# Mutations in a minibinder against a DUF2203 protein

The starting design is a 78-residue minibinder that rests its second and fourth helices against a largely helical surface of its target, a DUF2203 domain-containing protein from Chloroflexota.

Target sequence: MSEKLRYFTFEQANAMVRMIRPMMAEILRLRQLILDRQPEVWPVVEKAAGNGGSREASLAAREFQRLDSLVREIQATGAVIKDINHGLVDFPAMKEEREVYLCWKYGEEEIRFWHEIDTGFASRQPWE

Starting design: MTPEEKKEEALRKGKRLAEEFKNGKLTSDELIELFMKAVEDALKVVDITNEEIDEVTDHPEAKKFFKPVVRILKMFLQ

This is the structural model for those sequences.
């Protein structure tokens, strides 16, 4: 079941961005490493030696575990990863007693935009 | 194949992989790689829930590896 939504002030969300930025950088690096791998006939060919996994398979599993850990850590802050492929993160916030998302994309220096809960990146507007 | 048929095939493959892992025939790395390959096409068009993974196998370590694979791949394949 979905957990409780926490709300960030603009300042709290921007402070969190500074913590998340290096995590997102690593997520995007690990994503690319995983996507660049090609599954070979690994279990058949390497099993001809009869002795277990390859270096490549071991790297994939460790990289995957690291990636999952980073994603879970970001999510534990209360931030919402909207598009992991482009590093798009939303922070639940209140604007004039209305729930909105403060919107940050990896590469941006800080949060400068928001959008309605039921919209996304393309609809974002300047915070101030 | 329909999205539901793709899911059923993926889960069936997952069940076999979990059995081989339980029997010591696969390393954890091999389990993850093969499961990722087994579910990738299905996850493009249909969701696989944690409850469905729990029904695939009772083996705790297999489930421990399967759930992150599904979670992450769903995020990649949005």
């Amino acid at each position: 079941m979905s957990e409780k939504l926490r709300y960030f002030t603009f300042e709290q969300a921007n402070a969190m961005v500074r913590m998340i930025r290096p995590m997102m950088a690593e997520i995007l690096r690990l994503r690319q490493l995983i996507l660049d791998r090609q599954p070979e006939v690994w279990p058949v060919v390497e099993k001809a030696a009869g002795n277990g996994g390859s270096r490549e398979a071991s790297l994939a599993a460790r990289e995957f575990q690291r990636l999952d850990s980073l994603v879970r850590e970001i999510q534990a802050t209360g931030a919402v990863i909207k598009d992991i492929n482009h590093g798009l993160v939303d922070f639940p916030a209140m604007k004039e007693e209305r729930e909105v998302y403060l919107c940050w994309k990896y590469g941006e220096e800080e949060i400068r935009f928001w959008h309605e809960i039921d919209t996304g990146f393309a609809s974002r507007q300047p915070w101030e | 194949m329909t999205p539901e048929e793709k899911k059923e095939e993926a889960l069936r493959k997952g069940k076999r992989l979990a059995e081989e892992f339980k029997n010591g025939k696969l390393t954890s790395d091999e389990l993850i790689e093969l499961f990722m390959k087994a579910v990738e096409d299905a996850l493009k068009v249909v969701d696989i829930t944690n409850e469905e993974i729990d029904e695939v196998t009772d083996h705790p370590e297999a489930k421990k590896f399967f759930k992150p694979v599904v979670r992450i791949l769903k995020m990649f394949l949005q």

Binder Thr27, in a loop, meets target Gly52, while Asp29, Ile32 and Met36 of helix 2 lie along target Ala57, Ser58, Ala61 and Phe64. From helix 4, binder Pro68, Val69, Ile72, Met75 and Phe76 cover a mostly nonpolar patch running from target Phe64 to Ile84, and binder Arg71 forms a salt bridge with target Asp68. All structures and binding changes here are computed, and none has been checked by experiment. Each variant mutates the current lead, meaning the best-ranked binder so far.

1. What happens on changing methionine 75 to valine, where the methionine reaches from helix 4 to target Val71, Ile81 and Ile84? The mutation is predicted to be severely damaging, and the starting design remains the current lead. No reliable bound arrangement emerges, but a short, branched valine plausibly cannot span this hydrophobic patch.

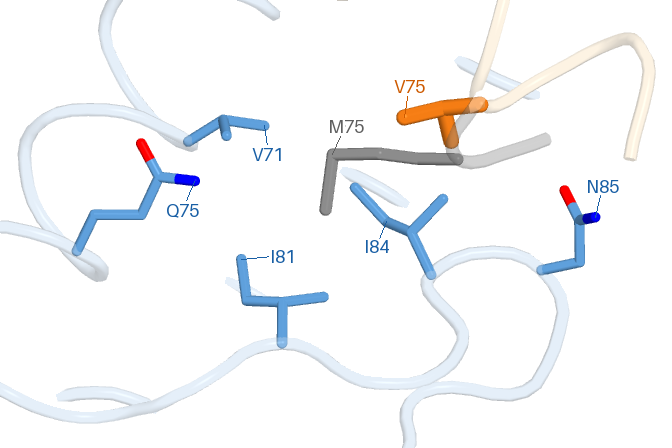
Methionine 75 to valine near target Val71, Ile81 and Ile84, with the old side chain gray, the new one orange and target residues blue. Only one of the repeated predictions is pictured each time, with dashes for its possible hydrogen bonds; a bond that most other predictions lack is treated as absent in the text.

2. How does the binder fare with lysine 37 to alanine and phenylalanine 76 to isoleucine? The lysine, in helix 2, has no steady partner, while the phenylalanine contacts target Arg31, Leu67 and Ile84. The variant ranks far better and becomes the current lead. In a shifted pose, Ala37 grazes target Pro39, and Ile76 retains target Arg31 and a backbone hydrogen bond to target Asn85. Binder Leu34 gains target Val44, while binder Asp29 loses a hydrogen bond to target Ser58. Smaller side chains may let the helices settle better, though neither mutation can be credited alone.

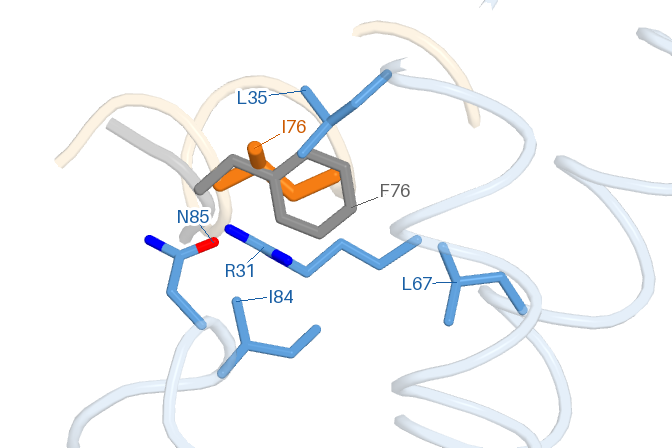
Phenylalanine 76 to isoleucine, with target Arg31, Leu35, Leu67, Ile84 and Asn85.

3. Alanine 37 only brushes target Pro39, so what follows from changing alanine 37 to leucine? The mutation is predicted to be harmless but brings no gain, and alanine stays. Leucine merely skims target Arg37 and Trp42, which suggests that little of its extra surface is buried.

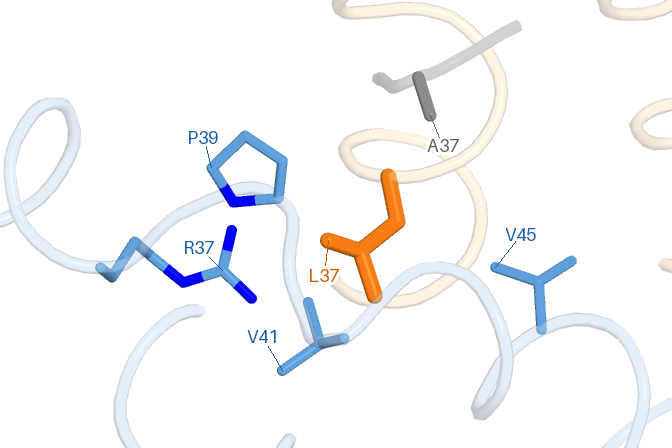
Alanine 37 to leucine, with target Arg37, Pro39, Val41 and Val45.

4. What comes of pairing glutamate 20 to tyrosine with isoleucine 72 to arginine? The glutamate, in helix 1, makes no lasting contact, whereas the isoleucine sits among target Phe64, Leu67, Asp68 and Val71. Computed binding goes down sharply, and the pair is dropped. The binder can no longer be placed with confidence. Burying a charge among nonpolar groups is a likely cause, even with target Asp68 nearby, but the mutations are not tested separately.

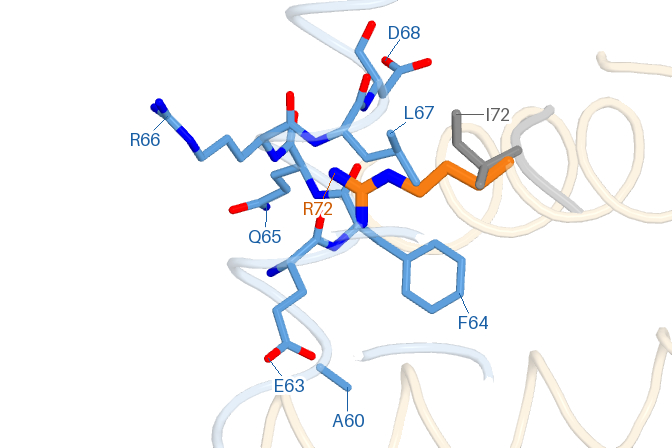
Isoleucine 72 to arginine, laid onto the earlier design's pose, with target Phe64, Leu67 and Asp68.

5. Does anything change with glutamate 20 to phenylalanine and isoleucine 76 to alanine? The glutamate lies outside the interface, and the isoleucine leans on target Arg31. This variant ranks far worse and is set aside. It has no dependable pose to inspect, though alanine may leave a gap at position 76 and the new ring could also play a part.

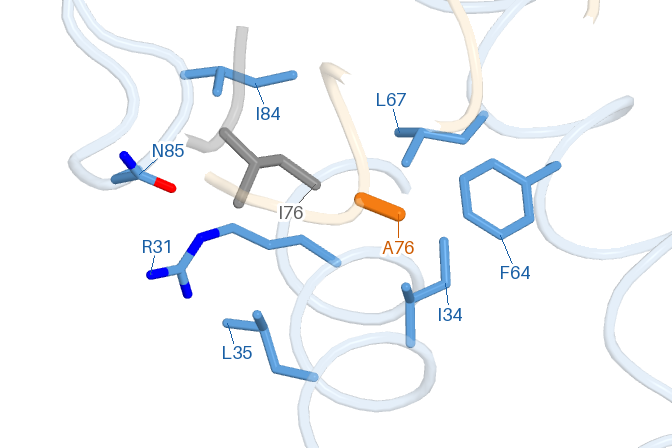
Isoleucine 76 to alanine, laid onto the earlier design's pose, with target Arg31, Ile34, Leu35 and Ile84.

6. What is the effect of glutamate 33 to valine, at a helix 2 position that just reaches target Ala60? The modelled interface improves, making this the current lead. Val33 nestles among target Trp42, Ala57, Ala60 and Ala61, a nonpolar surface that probably suits it better than a carboxylate. As the pose shifts, binder Lys25 and Asp29 gain hydrogen bonds to target Gly50 and Ser58 respectively, binder Glu30 meets target Ala49, and binder Leu34 leaves target Val44.

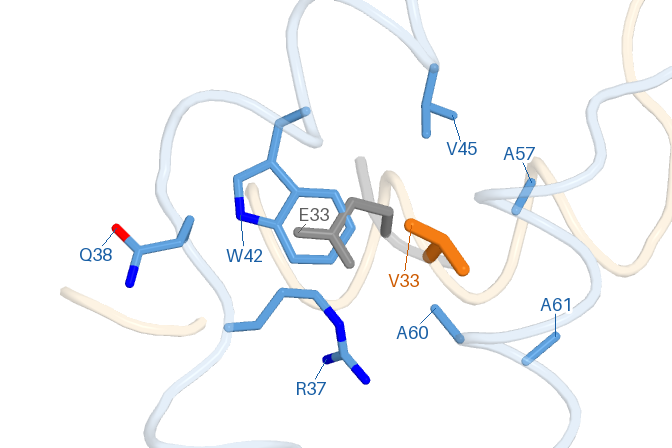
Glutamate 33 to valine, with target Trp42, Val45, Ala57, Ala60 and Ala61.

7. How do methionine 36 to glutamine and glutamate 52 to aspartate perform together? The methionine lies against target Phe64, and the glutamate, in helix 3, has no regular partner. The pair is predicted to be very harmful and is not kept. Gln36 still touches target Phe64 and adds a hydrogen bond to target Arg37, while Asp52 stays unengaged. Nearby contacts rearrange, with binder Ile72 losing target Val71. One new hydrogen bond may not repay the cost of removing water from an amide.

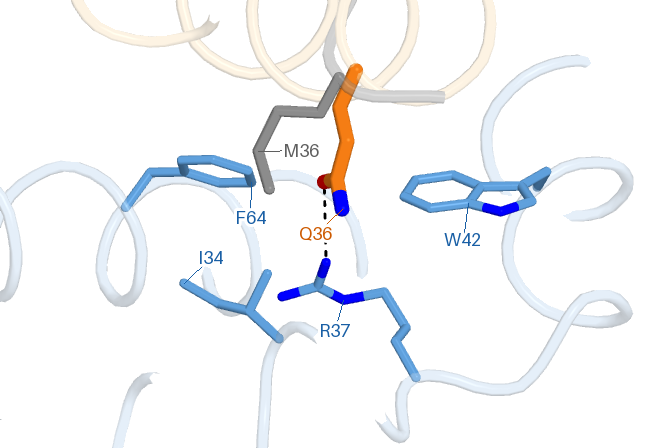
Methionine 36 to glutamine, with target Ile34, Arg37, Trp42 and Phe64.

8. With isoleucine 76 now touching target Arg31, Ile34, Leu35 and Ile84, where does isoleucine 76 to tyrosine rank? It ranks far worse, so isoleucine stays. Tyrosine preserves the contacts with target Arg31 and Ile84 and the backbone bond to target Asn85, but trades target Ile34 and Leu35 for Leu67. The site appears to fit a branched aliphatic group better than a broad ring with a polar tip.

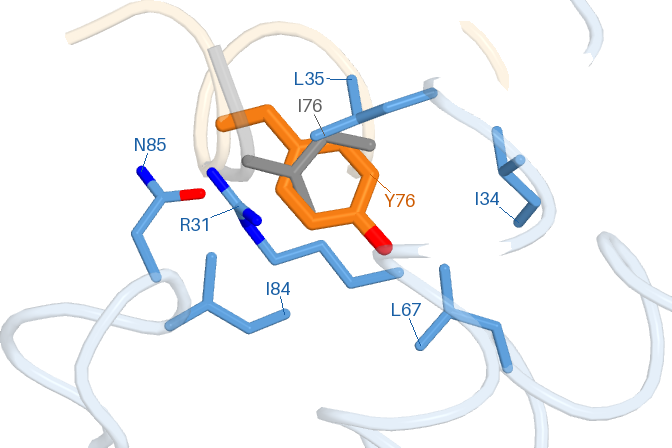
Isoleucine 76 to tyrosine, with target Arg31, Ile34, Leu35, Leu67 and Ile84.

9. What about isoleucine 32 to leucine with isoleucine 76 to glutamate? The first isoleucine meets target Phe64 and Gln65, and the second occupies the site around target Arg31 and Leu35. The modelled interface deteriorates greatly, and the current lead stands. Leu32 keeps the same partners, while Glu76 forms a salt bridge with target Arg31 but gives up target Ile34 and Leu35. The ion pair probably fails to offset the lost hydrophobic contact, although other contacts shift too.

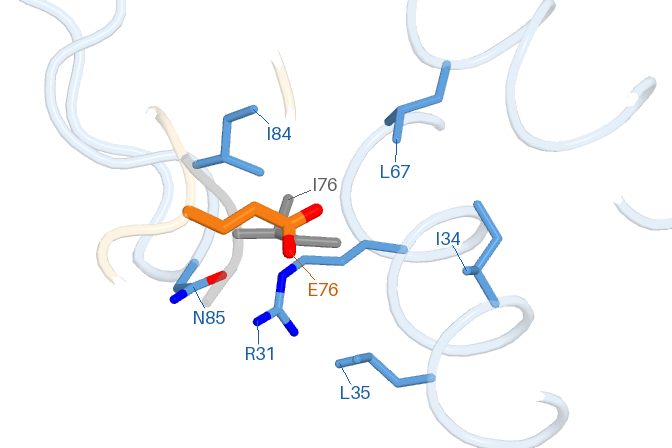
Isoleucine 76 to glutamate, with target Arg31, Ile34, Leu35 and Ile84.

10. How does methionine 75 to lysine play out against the methionine's partners, target Val71, Ile81 and Ile84? Computed binding goes down, and methionine is retained. Lys75 makes a backbone hydrogen bond to target Asn85 but abandons those hydrophobic partners, presumably because its charged tip prefers water.

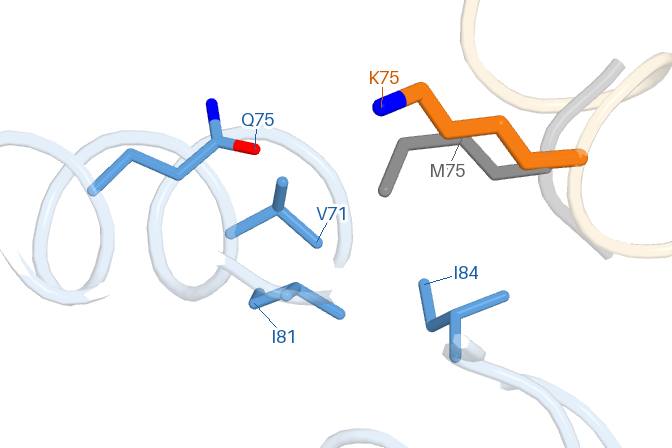
Methionine 75 to lysine, with target Val71, Gln75, Ile81 and Ile84.

11. What results from isoleucine 32 to asparagine plus isoleucine 76 to tyrosine? Ile32 adjoins target Phe64 and Gln65, and Ile76 adjoins target Arg31, Ile34, Leu35 and Ile84. The combination is predicted to be highly damaging and is discarded. Its position on the target is too uncertain to read contacts from. Tyrosine alone already carries a large penalty, so the share due to the polar asparagine is unknown.

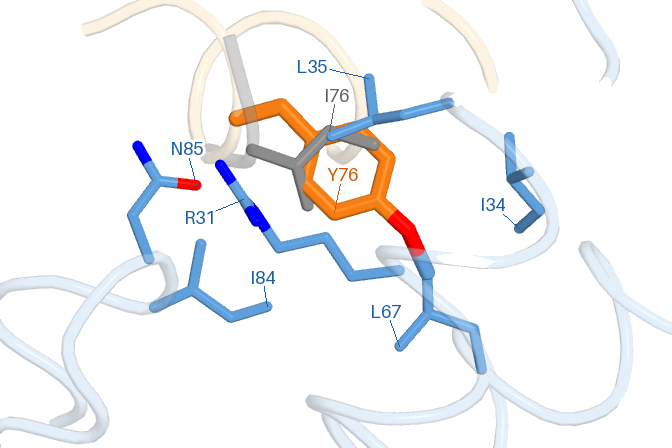
Isoleucine 76 to tyrosine, with target Arg31, Leu35, Leu67, Ile84 and Asn85.

12. Where do leucine 26 to valine and glutamate 40 to phenylalanine leave the design? The leucine, in a loop, grazes target Ala49, and the glutamate, in helix 2, has no stable contact. Together they are predicted to be advantageous, and both enter the current lead. Val26 only brushes target Gly50, but Phe40 settles against target Leu35, Gln38 and Trp42. Binder Lys25 loses its bond to target Gly50, and binder Ile76 leaves target Ile84. The added aromatic contact is the likelier source of the gain, though it is not tested alone.

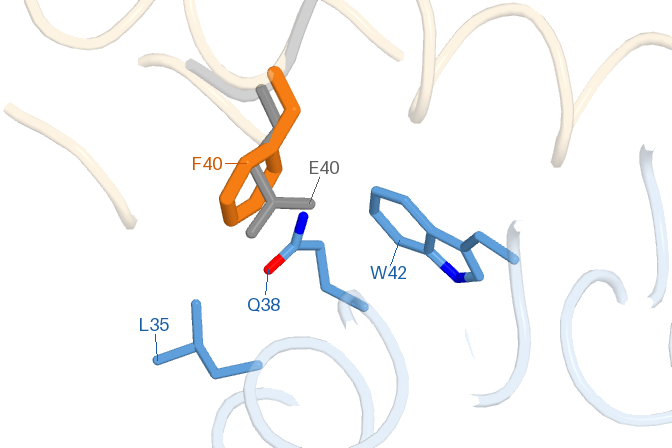
Glutamate 40 to phenylalanine, with target Leu35, Gln38 and Trp42.

13. What do valine 33 to isoleucine and proline 68 to alanine do? The valine contacts target Trp42, Val45, Ala57, Ala60 and Ala61, and the proline now touches target Phe64. The variant ranks about the same and is not adopted. Ile33 holds all those partners except target Ala57, and Ala68 still meets target Phe64, so similar nonpolar groups seem to do much the same job.

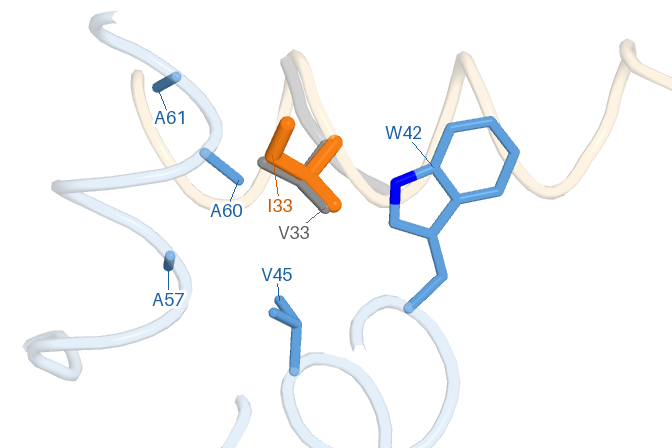
Valine 33 to isoleucine, with target Trp42, Val45, Ala57, Ala60 and Ala61.

14. How does the interface respond to methionine 36 to glutamate and methionine 75 to isoleucine? Met36 touches target Trp42 and Phe64, while Met75 spans target Val71, Ile81 and Ile84. Computed binding goes down steeply, so both methionines stay. Glu36 gains a salt bridge to target Arg37 and a hydrogen bond to target Gln38 but loses target Phe64, and Ile75 reaches only target Ile84. Thinner hydrophobic contact at either position, or both, may outweigh the polar gains.

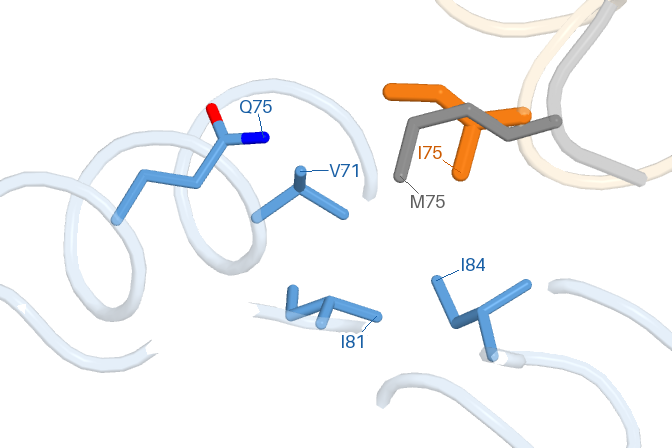
Methionine 75 to isoleucine, with target Val71, Gln75, Ile81 and Ile84.

15. What does isoleucine 32 to leucine do by itself, with the isoleucine now beside target Ala61, Phe64 and Gln65? It is predicted to be tolerated, ranking about level, and the current lead is unchanged. Leucine loses target Ala61 but keeps the others, apparently enough for a side chain of equal size. This points to Glu76 as the main problem in variant 9, although the lead has changed since then.

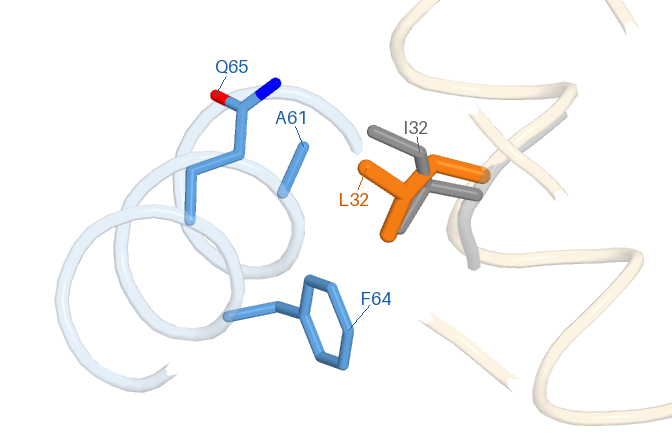
Isoleucine 32 to leucine, with target Ala61, Phe64 and Gln65.

16. What happens with methionine 75 to phenylalanine, at the patch formed by target Val71, Ile81 and Ile84? The variant ranks worse and is left behind. The ring touches target Val71 and Ile84 but misses Ile81, and the backbone bond to target Asn85 passes from binder Ile76 to Gln78. A rigid ring probably follows this surface less closely than flexible methionine.

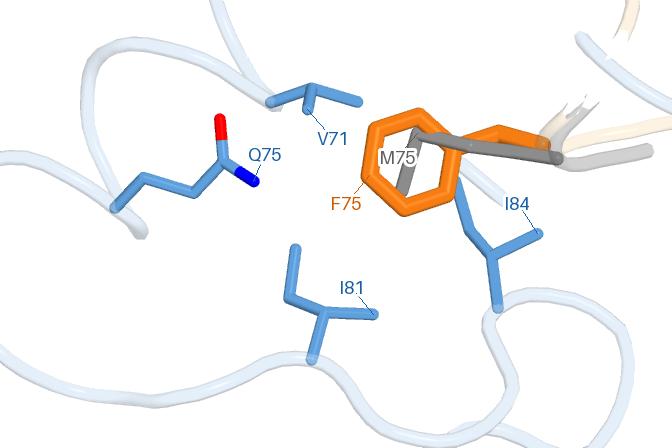
Methionine 75 to phenylalanine, with target Val71, Gln75, Ile81 and Ile84.

17. How does proline 68 to serine fare, given that the proline rests on target Phe64? Computed binding is essentially unchanged, and proline stays. Serine keeps that contact and adds a hydrogen bond to target Arg72. Changes elsewhere may cancel out, as binder Ile76 gains target Ile34 and Ile84 while helix 2 sheds contacts with target Trp42, Gly53 and Ala61.

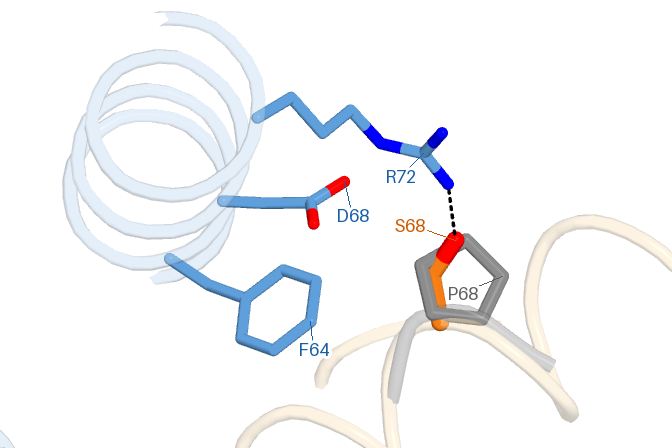
Proline 68 to serine, with target Phe64, Asp68 and Arg72.

The best design overall is variant 12, which ranks far better than the start. It carries leucine 26 to valine, glutamate 33 to valine, lysine 37 to alanine, glutamate 40 to phenylalanine and phenylalanine 76 to isoleucine.

Final design: MTPEEKKEEALRKGKRLAEEFKNGKVTSDELIVLFMAAVFDALKVVDITNEEIDEVTDHPEAKKFFKPVVRILKMILQ

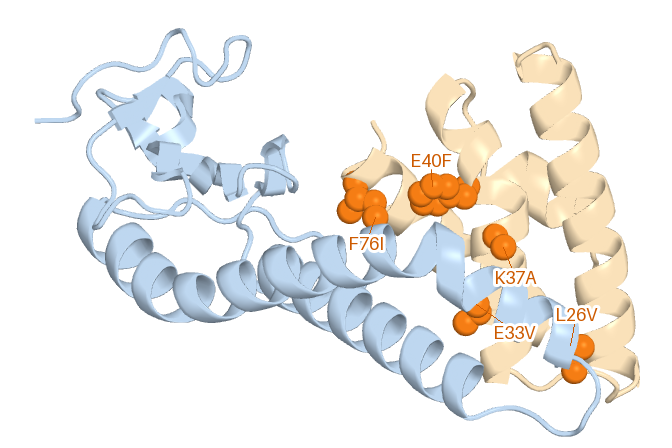
The whole final complex, with the target pale blue, the binder pale orange and the side chains that differ from the start as orange spheres.

Against this target, the predictions favor a nonpolar face built from two binder helices. On helix 2, that means valine or isoleucine at 33 against target Trp42 and Ala60, isoleucine or leucine at 32 and methionine at 36 against target Phe64, and probably phenylalanine at 40 by target Leu35. On helix 4, they favor keeping isoleucine at 72, a long, flexible methionine at 75 for target Val71, Ile81 and Ile84, and isoleucine at 76 beside target Arg31 and Leu35. Binder Asp29, Glu30 and Arg71 supply polar contacts whose importance is untested, while positions 37 and 68 allow some variation.

The predictions argue against valine, lysine or phenylalanine at binder position 75 and tyrosine at 76. Paired mutations also caution, less firmly, against polar or charged groups at 36 and 72 and against alanine or glutamate at 76. Variants that exchange hydrophobic contact for a new salt bridge rank far worse here, so a close nonpolar fit is the feature to preserve.